Designing a minibinder against the phosphohistidine phosphatase SixA

The target is the phosphohistidine phosphatase SixA from Anaerobiospirillum.

Target sequence: MKIIVMRHGDAMFSGGDRILSPRGEQEARLTGMKLASVLNISRIISSPKQRAVRTAEVVRSLLRGRNIPEIEILPELSPEGDTRAVVDFLEATAGKDDNVLLVSHIPQVVNLSYAFCNRDQDFPAFYTAAALVLSRDEGSERFHACNFYQPAGEGEIQDHL

Starting binder sequence: SEVRRRAVKLANILIEYFKAQLGRELSEEEIEEVIKDVVRIGYETANSEREFRRRLAEYSRKFLAQ

In silico complex, binder last:
């Protein structure tokens, strides 16, 4: 099982719930293309915030194959959500072969990453549309960080953290 | 208790997940049974996070297979 922890793209005010900006749309597309090229994403779960949902929609639009997942909404992925409830839900509902994309916010993306890894691994900073890939071998309890993707290519994408 | 509070929160999340997976509403009886079953699992596995999650995974698969 793999878990991809992704921060929503750049967002802007629109008189209410912030929306994904044109820059955020492009950020999500760039990270999404990298993810789609290396992983078969089998579930997409997003915070209910428009900026997260739209980020998830952009990534979903890049997926290929016959069984493209619908976007699930999980309120606990919102900025003030319960990290433990997210973990409990995934462990209760995800299969051992699932690759699950989670679209959320700071600080929740950091909290989720540490909750899954339980760790002294260091993660790069989660800039908008950055995505950390966590992997767990069959029979293991803990995940470990194995890849970090982001829109810009001037930084390194680390194979192992 | 914290065990009950955690289990009730997760049960409510699972109810919405089950509705989405089945493409239908759940009856009042089904909702009450899910809450009762998840709370029971929470108490029976209070000493082990691993057992709690394993039992919930089995419960969820069984529920959706109906």

All structures and binding effects described here are computed by a model rather than measured.

Trial 1. Tyr17, in the binder's first helix, rests against target Phe89 and Thr93. What does the mutation Y17I do?

Result: Predicted affinity decreases sharply, and the starting design stays. The variant cannot be placed reliably on the target, so its contacts are unknown. A short, branched isoleucine may be unable to cover the surface that the ring does.

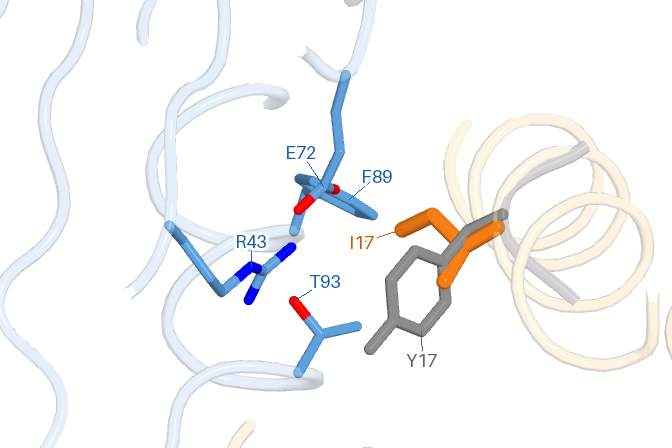
Y17I laid onto the earlier pose, with the old side chain gray, the new one orange, and target Arg43, Glu72, Phe89 and Thr93 blue. These views use one predicted model apiece and draw its polar contacts as dashes; some don't hold up in repeat predictions, and the text doesn't count them.

Trial 2. Binder Arg6 forms a salt bridge with target Asp88 while lying against the like-charged Arg84. How does the charge reversal R6D fare?

Result: Predicted binding is much weaker, and Arg6 is kept. No dependable pose emerges, plausibly because aspartate turns an attraction to Asp88 into a repulsion.

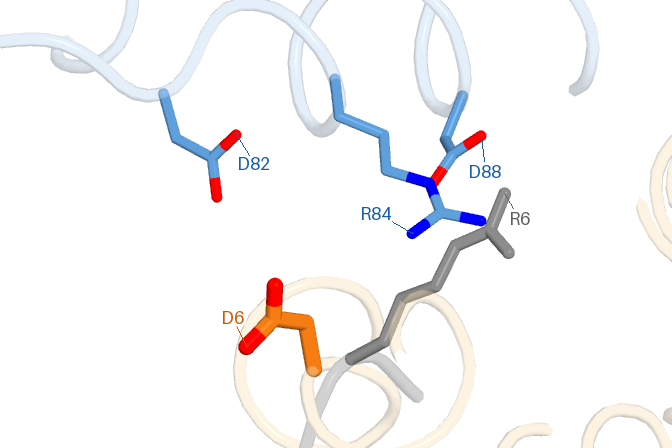
R6D laid onto the earlier pose, near target Asp82, Arg84 and Asp88.

Trial 3. Binder Glu2 makes a salt bridge with target Arg84. What happens with E2R?

Result: The mutation is predicted to impair binding severely and is dropped. The binder's placement becomes uncertain. Another positive charge near target Arg84, which already has binder Arg6 beside it, is a likely cause.

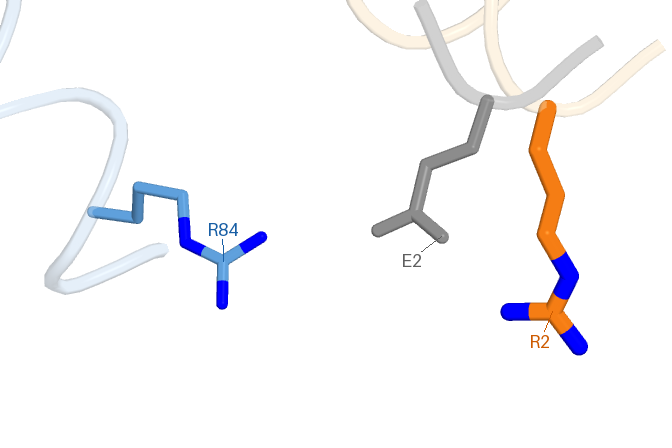
E2R shown with target Arg84.

Trial 4. In the binder's third helix, Arg50 lies against target Glu141 and forms a salt bridge with it. What is the effect of R50Y?

Result: The variant greatly underperforms the starting design in silico and is set aside. Tyrosine still touches Glu141 but cannot pair with its charge, an interaction that this particular design may depend on.

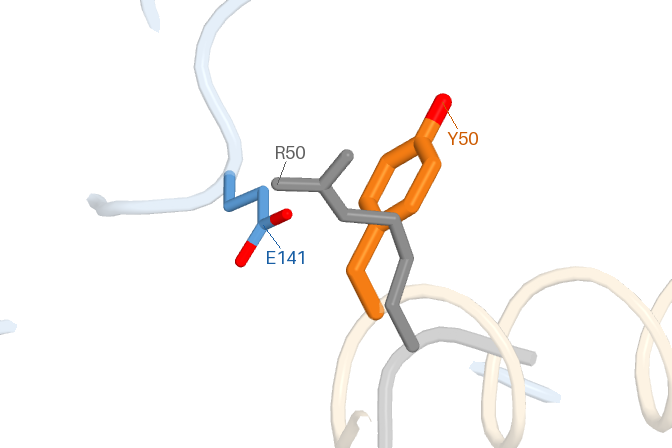
R50Y beside target Glu141.

Trial 5. Binder Ile13, in the first helix, contacts target Phe89. What comes of I13L, which moves the side chain's branch point?

Result: Predicted affinity increases greatly, making this the best design so far. Leu13 touches target Leu74, Glu76 and Ala85 as well as Phe89, and binder Lys9 also meets Ala85. Branching farther from the backbone probably fits this largely hydrophobic patch better, and leucine generally suits a helix.

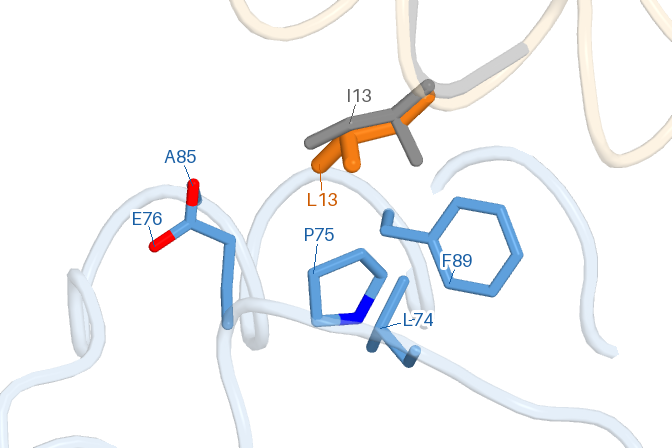
I13L among target Leu74, Pro75, Glu76, Ala85 and Phe89.

Trial 6. With Leu13 in place, binder Arg50 still pairs with target Glu141. What does R50Y do in this setting?

Result: Predicted binding is about the same, and Arg50 stays. Tyrosine again touches Glu141 without a salt bridge, and binder Leu13 loses contact with target Ala85. The contacts do not explain the contrast with trial 4, though better packing around Leu13 may make the bridge dispensable.

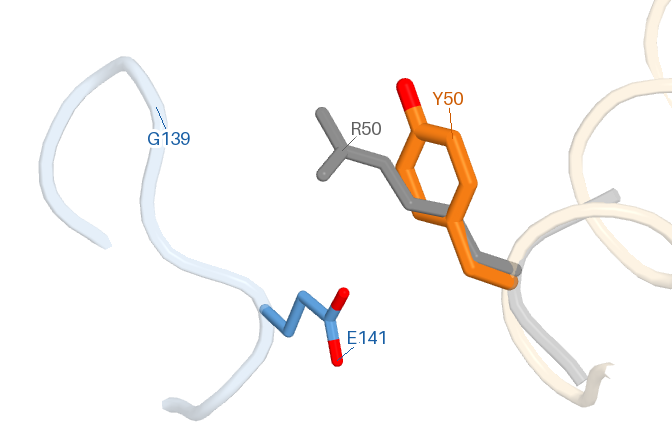
R50Y near target Gly139 and Glu141.

Trial 7. Lys9, in the binder's first helix, forms a salt bridge with target Asp82 and leans on Ala85. How does K9Y compare?

Result: Predicted binding is far weaker, so Lys9 remains. Tyr9 hydrogen-bonds to target Asp88, and the binder shifts: its Tyr17 reaches target Glu72 and its Ala20 meets Ile73, while its Glu2 and Arg6 leave target Arg84. Trading a charge pair for a bulky ring appears to disturb the whole fit.

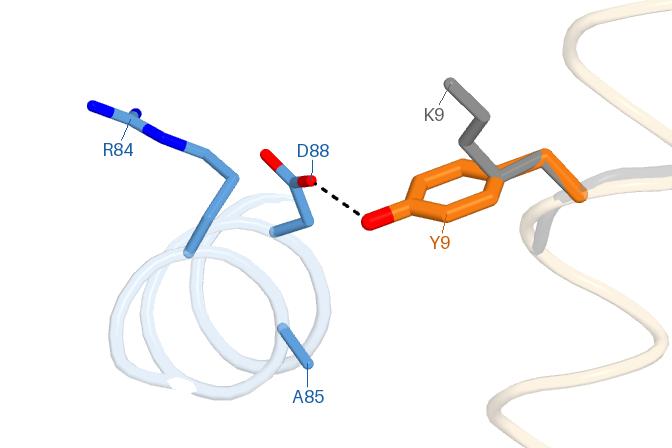
K9Y with the old binder laid onto the new pose, near target Arg84, Ala85 and Asp88.

Trial 8. Arg53, in the binder's third helix, lies against target Glu91. What follows from R53V?

Result: Predicted affinity decreases, and the mutation is dropped. Valine touches target Asp88, Glu91 and Ala92. Elsewhere, target Arg84 switches from binder Glu2 to Glu49, and binder Ser60 loses its hydrogen bond. Valine's short reach or poor fit to a helix may outweigh its new contacts.

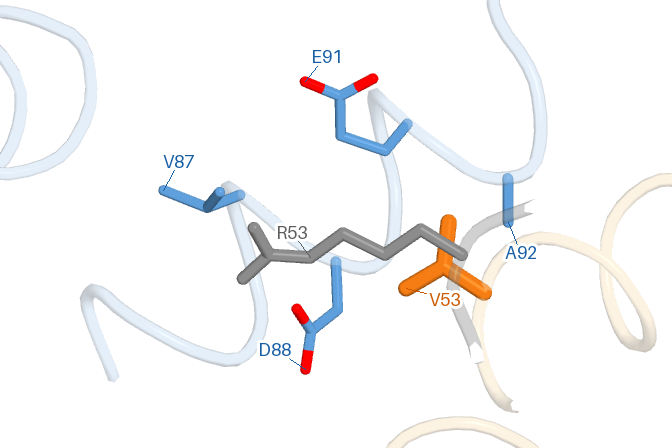
R53V with target Val87, Asp88, Glu91 and Ala92.

Trial 9. Farther along that helix, binder Ser60 hydrogen-bonds to the backbone of target Ala92. What does S60V change?

Result: The mutation is predicted to improve binding and is carried forward with Leu13. Val60 sits against Ala92, suggesting that nonpolar contact is worth more here than the hydrogen bond. Binder Glu49 also gains a salt bridge to target Arg84, while binder Leu13 parts from target Ala85.

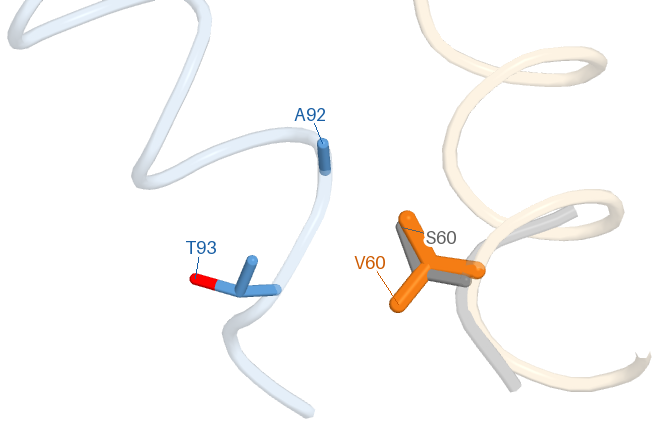
S60V beside target Ala92 and Thr93.

Trial 10. Glu49, in the binder's third helix, now pairs with target Arg84 and lies near the negative Asp88. How does E49D fare?

Result: Predicted binding is stronger, and Asp49 joins the best design so far. The shorter side chain keeps the salt bridge without crowding Asp88, which probably relieves repulsion. Binder Leu10, Phe52 and Arg53 gain contacts with target Ala85, Asp88 and Val87, respectively, although binder Lys9 sits less snugly against target Asp82.

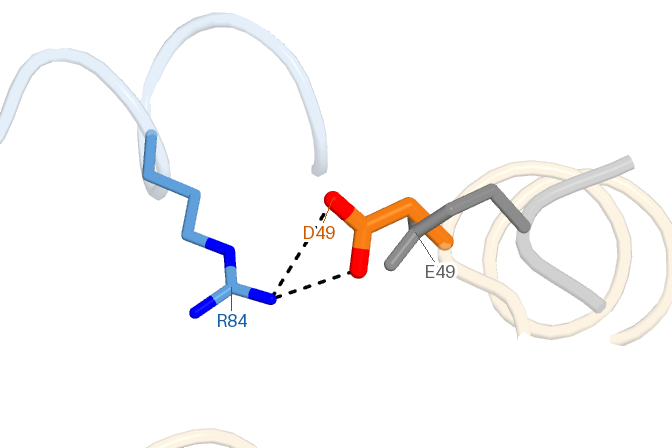
E49D beside target Arg84.

Trial 11. Binder Tyr17 still rests on target Phe89 and Thr93. What happens with Y17T?

Result: The variant underperforms the best design so far in silico, so Tyr17 stays. Threonine only grazes Phe89, and binder Val60 loses contact with target Ala92. The side chain seems too small to support this end of the interface.

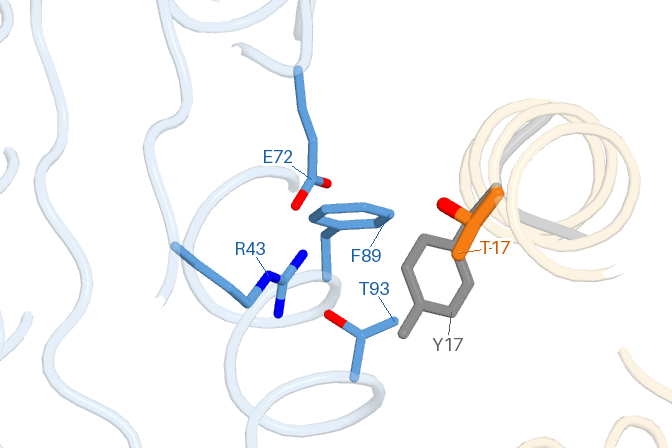
Y17T with target Arg43, Glu72, Phe89 and Thr93.

Trial 12. In the best design so far, binder Glu2 has no lasting contact with the target. What does E2Y do?

Result: Predicted affinity is essentially unchanged, and Glu2 is kept. Tyrosine hydrogen-bonds to target Arg84, with no evident benefit. Taken with trial 3, this suggests that avoiding a positive charge matters more here than making a contact, though the two trials begin from different designs.

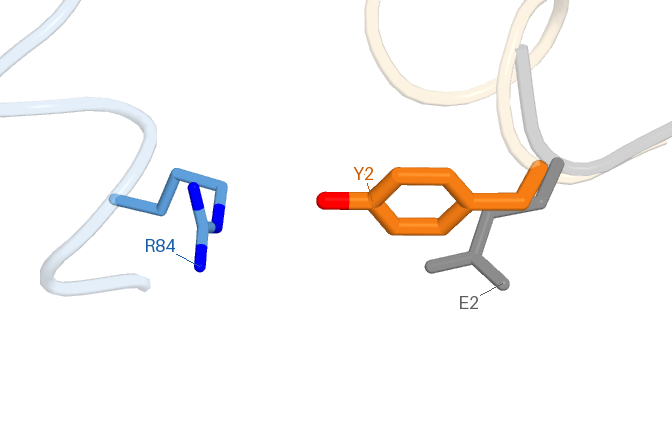
E2Y beside target Arg84.

Trial 13. Binder Asp49 holds a salt bridge with target Arg84. What is the effect of D49L?

Result: Predicted binding is weaker, and Asp49 remains. Leucine touches Arg84 but cannot offset its charge, which likely accounts for the decline. Binder Arg6 also loses its salt bridge to target Asp88, and the contacts that binder Leu10 and Phe52 gained in trial 10 disappear.

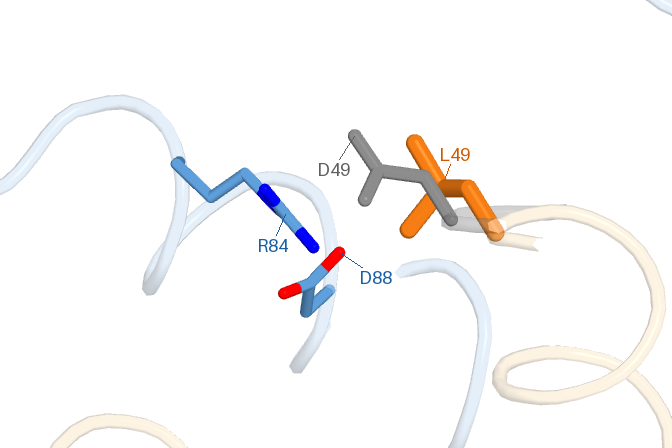
D49L near target Arg84 and Asp88.

Trial 14. Leu56, in the binder's third helix, sits against target Ala92. How does L56F compare?

Result: Predicted affinity decreases steeply, so Leu56 stays. Phenylalanine still meets Ala92, but binder Arg50 no longer nestles against target Glu141, nor binder Arg53 against target Val87 and Asp88. The larger ring may wedge this helix away from the surface.

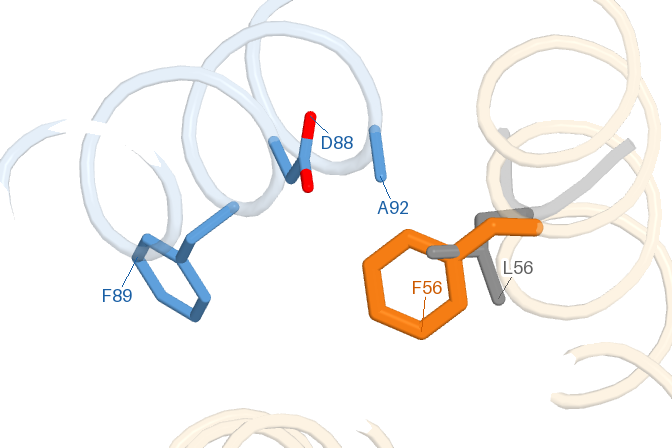
L56F with target Asp88, Phe89 and Ala92.

Trial 15. Ile31, in the binder's second helix, makes no consistent contact with the target. What comes of I31K?

Result: The variant performs about equally in silico and is not adopted. Lysine does not engage the target either, which probably explains the tolerance. A salt bridge between binder Glu2 and target Arg84 returns without apparent effect.

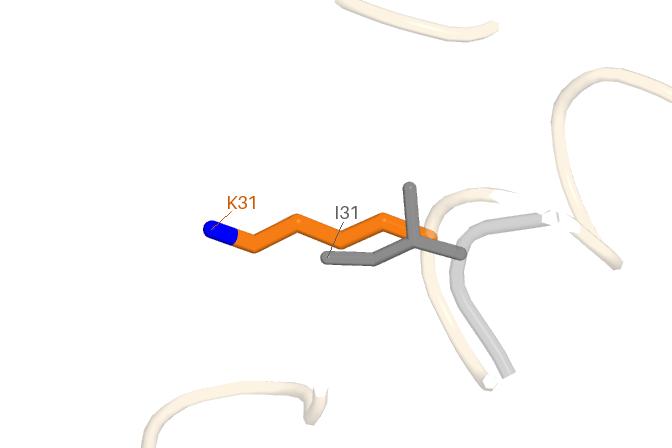
I31K, with no target residue close enough to be drawn.

Trial 16. Binder Tyr17 lays an aromatic side chain against target Phe89 and Thr93. What does the aliphatic substitution Y17L do?

Result: The mutation is predicted to impair binding and is dropped. Leucine reaches both target residues, yet binder Val60 again loses target Ala92. Since isoleucine, threonine and leucine all fall short, tyrosine's length and flat ring probably matter beyond simple hydrophobicity.

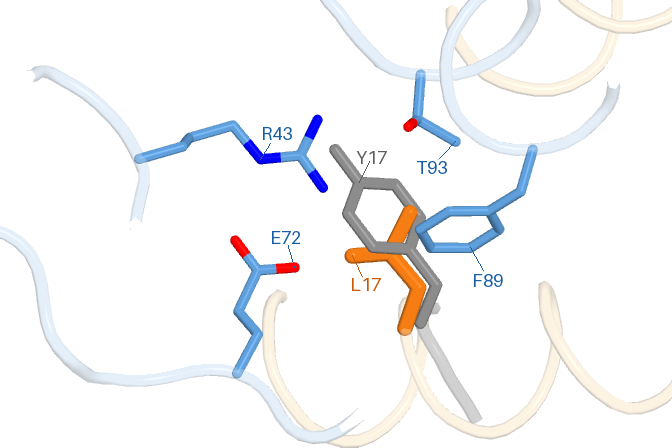
Y17L with target Arg43, Glu72, Phe89 and Thr93.

Trial 17. Binder Arg53 now touches target Val87, Asp88 and Glu91, forming a salt bridge with Asp88 close to the positive Arg84. What happens with R53Y?

Result: Predicted binding holds roughly level, and Arg53 is kept. Tyrosine hydrogen-bonds to Asp88 and still touches Glu91. Nearby contacts reshuffle, and binder Asp49 loses its bridge to Arg84. A long side chain with a polar tip seems able to replace arginine where valine could not.

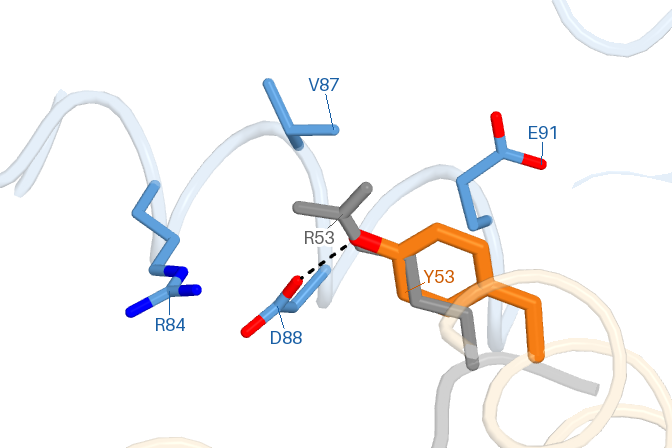
R53Y among target Arg84, Val87, Asp88 and Glu91.

The best design overall carries I13L, E49D and S60V. It far outperforms the starting design in silico, and its interface is predicted with confidence.

Final binder sequence: SEVRRRAVKLANLLIEYFKAQLGRELSEEEIEEVIKDVVRIGYETANSDREFRRRLAEYVRKFLAQ

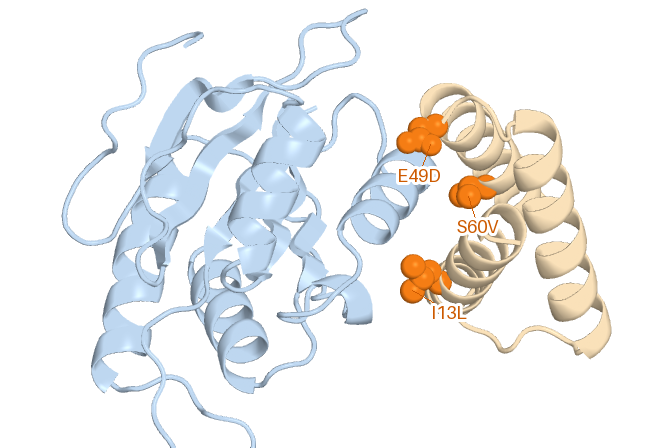
The whole final complex, with the target pale blue, the binder pale orange, and the side chains changed by I13L, E49D and S60V as orange spheres.

The predictions favor a binder whose first and third helices cover the target's Phe89 and Ala92 with closely fitting nonpolar side chains. Binder Leu10, Leu13, Leu14 and Tyr17 gather around Phe89, with leucine preferred to isoleucine at 13 and tyrosine to the smaller residues tried at 17. Binder Leu56, Ala57 and Val60 meet Ala92, with valine preferred to serine at 60.

Around this patch, the predictions favor complementary charges: binder Arg6 with target Asp88, binder Lys9 with target Asp82, and a short acidic residue at binder position 49 with target Arg84. Binder position 53 accepts arginine or tyrosine, while the value of binder Arg50 pairing with target Glu141 depends on the rest of the design. The binder changes predicted to be worth avoiding are charge reversals at 2 and 6, bulky rings at 9 and 56, leucine at 49 and valine at 53.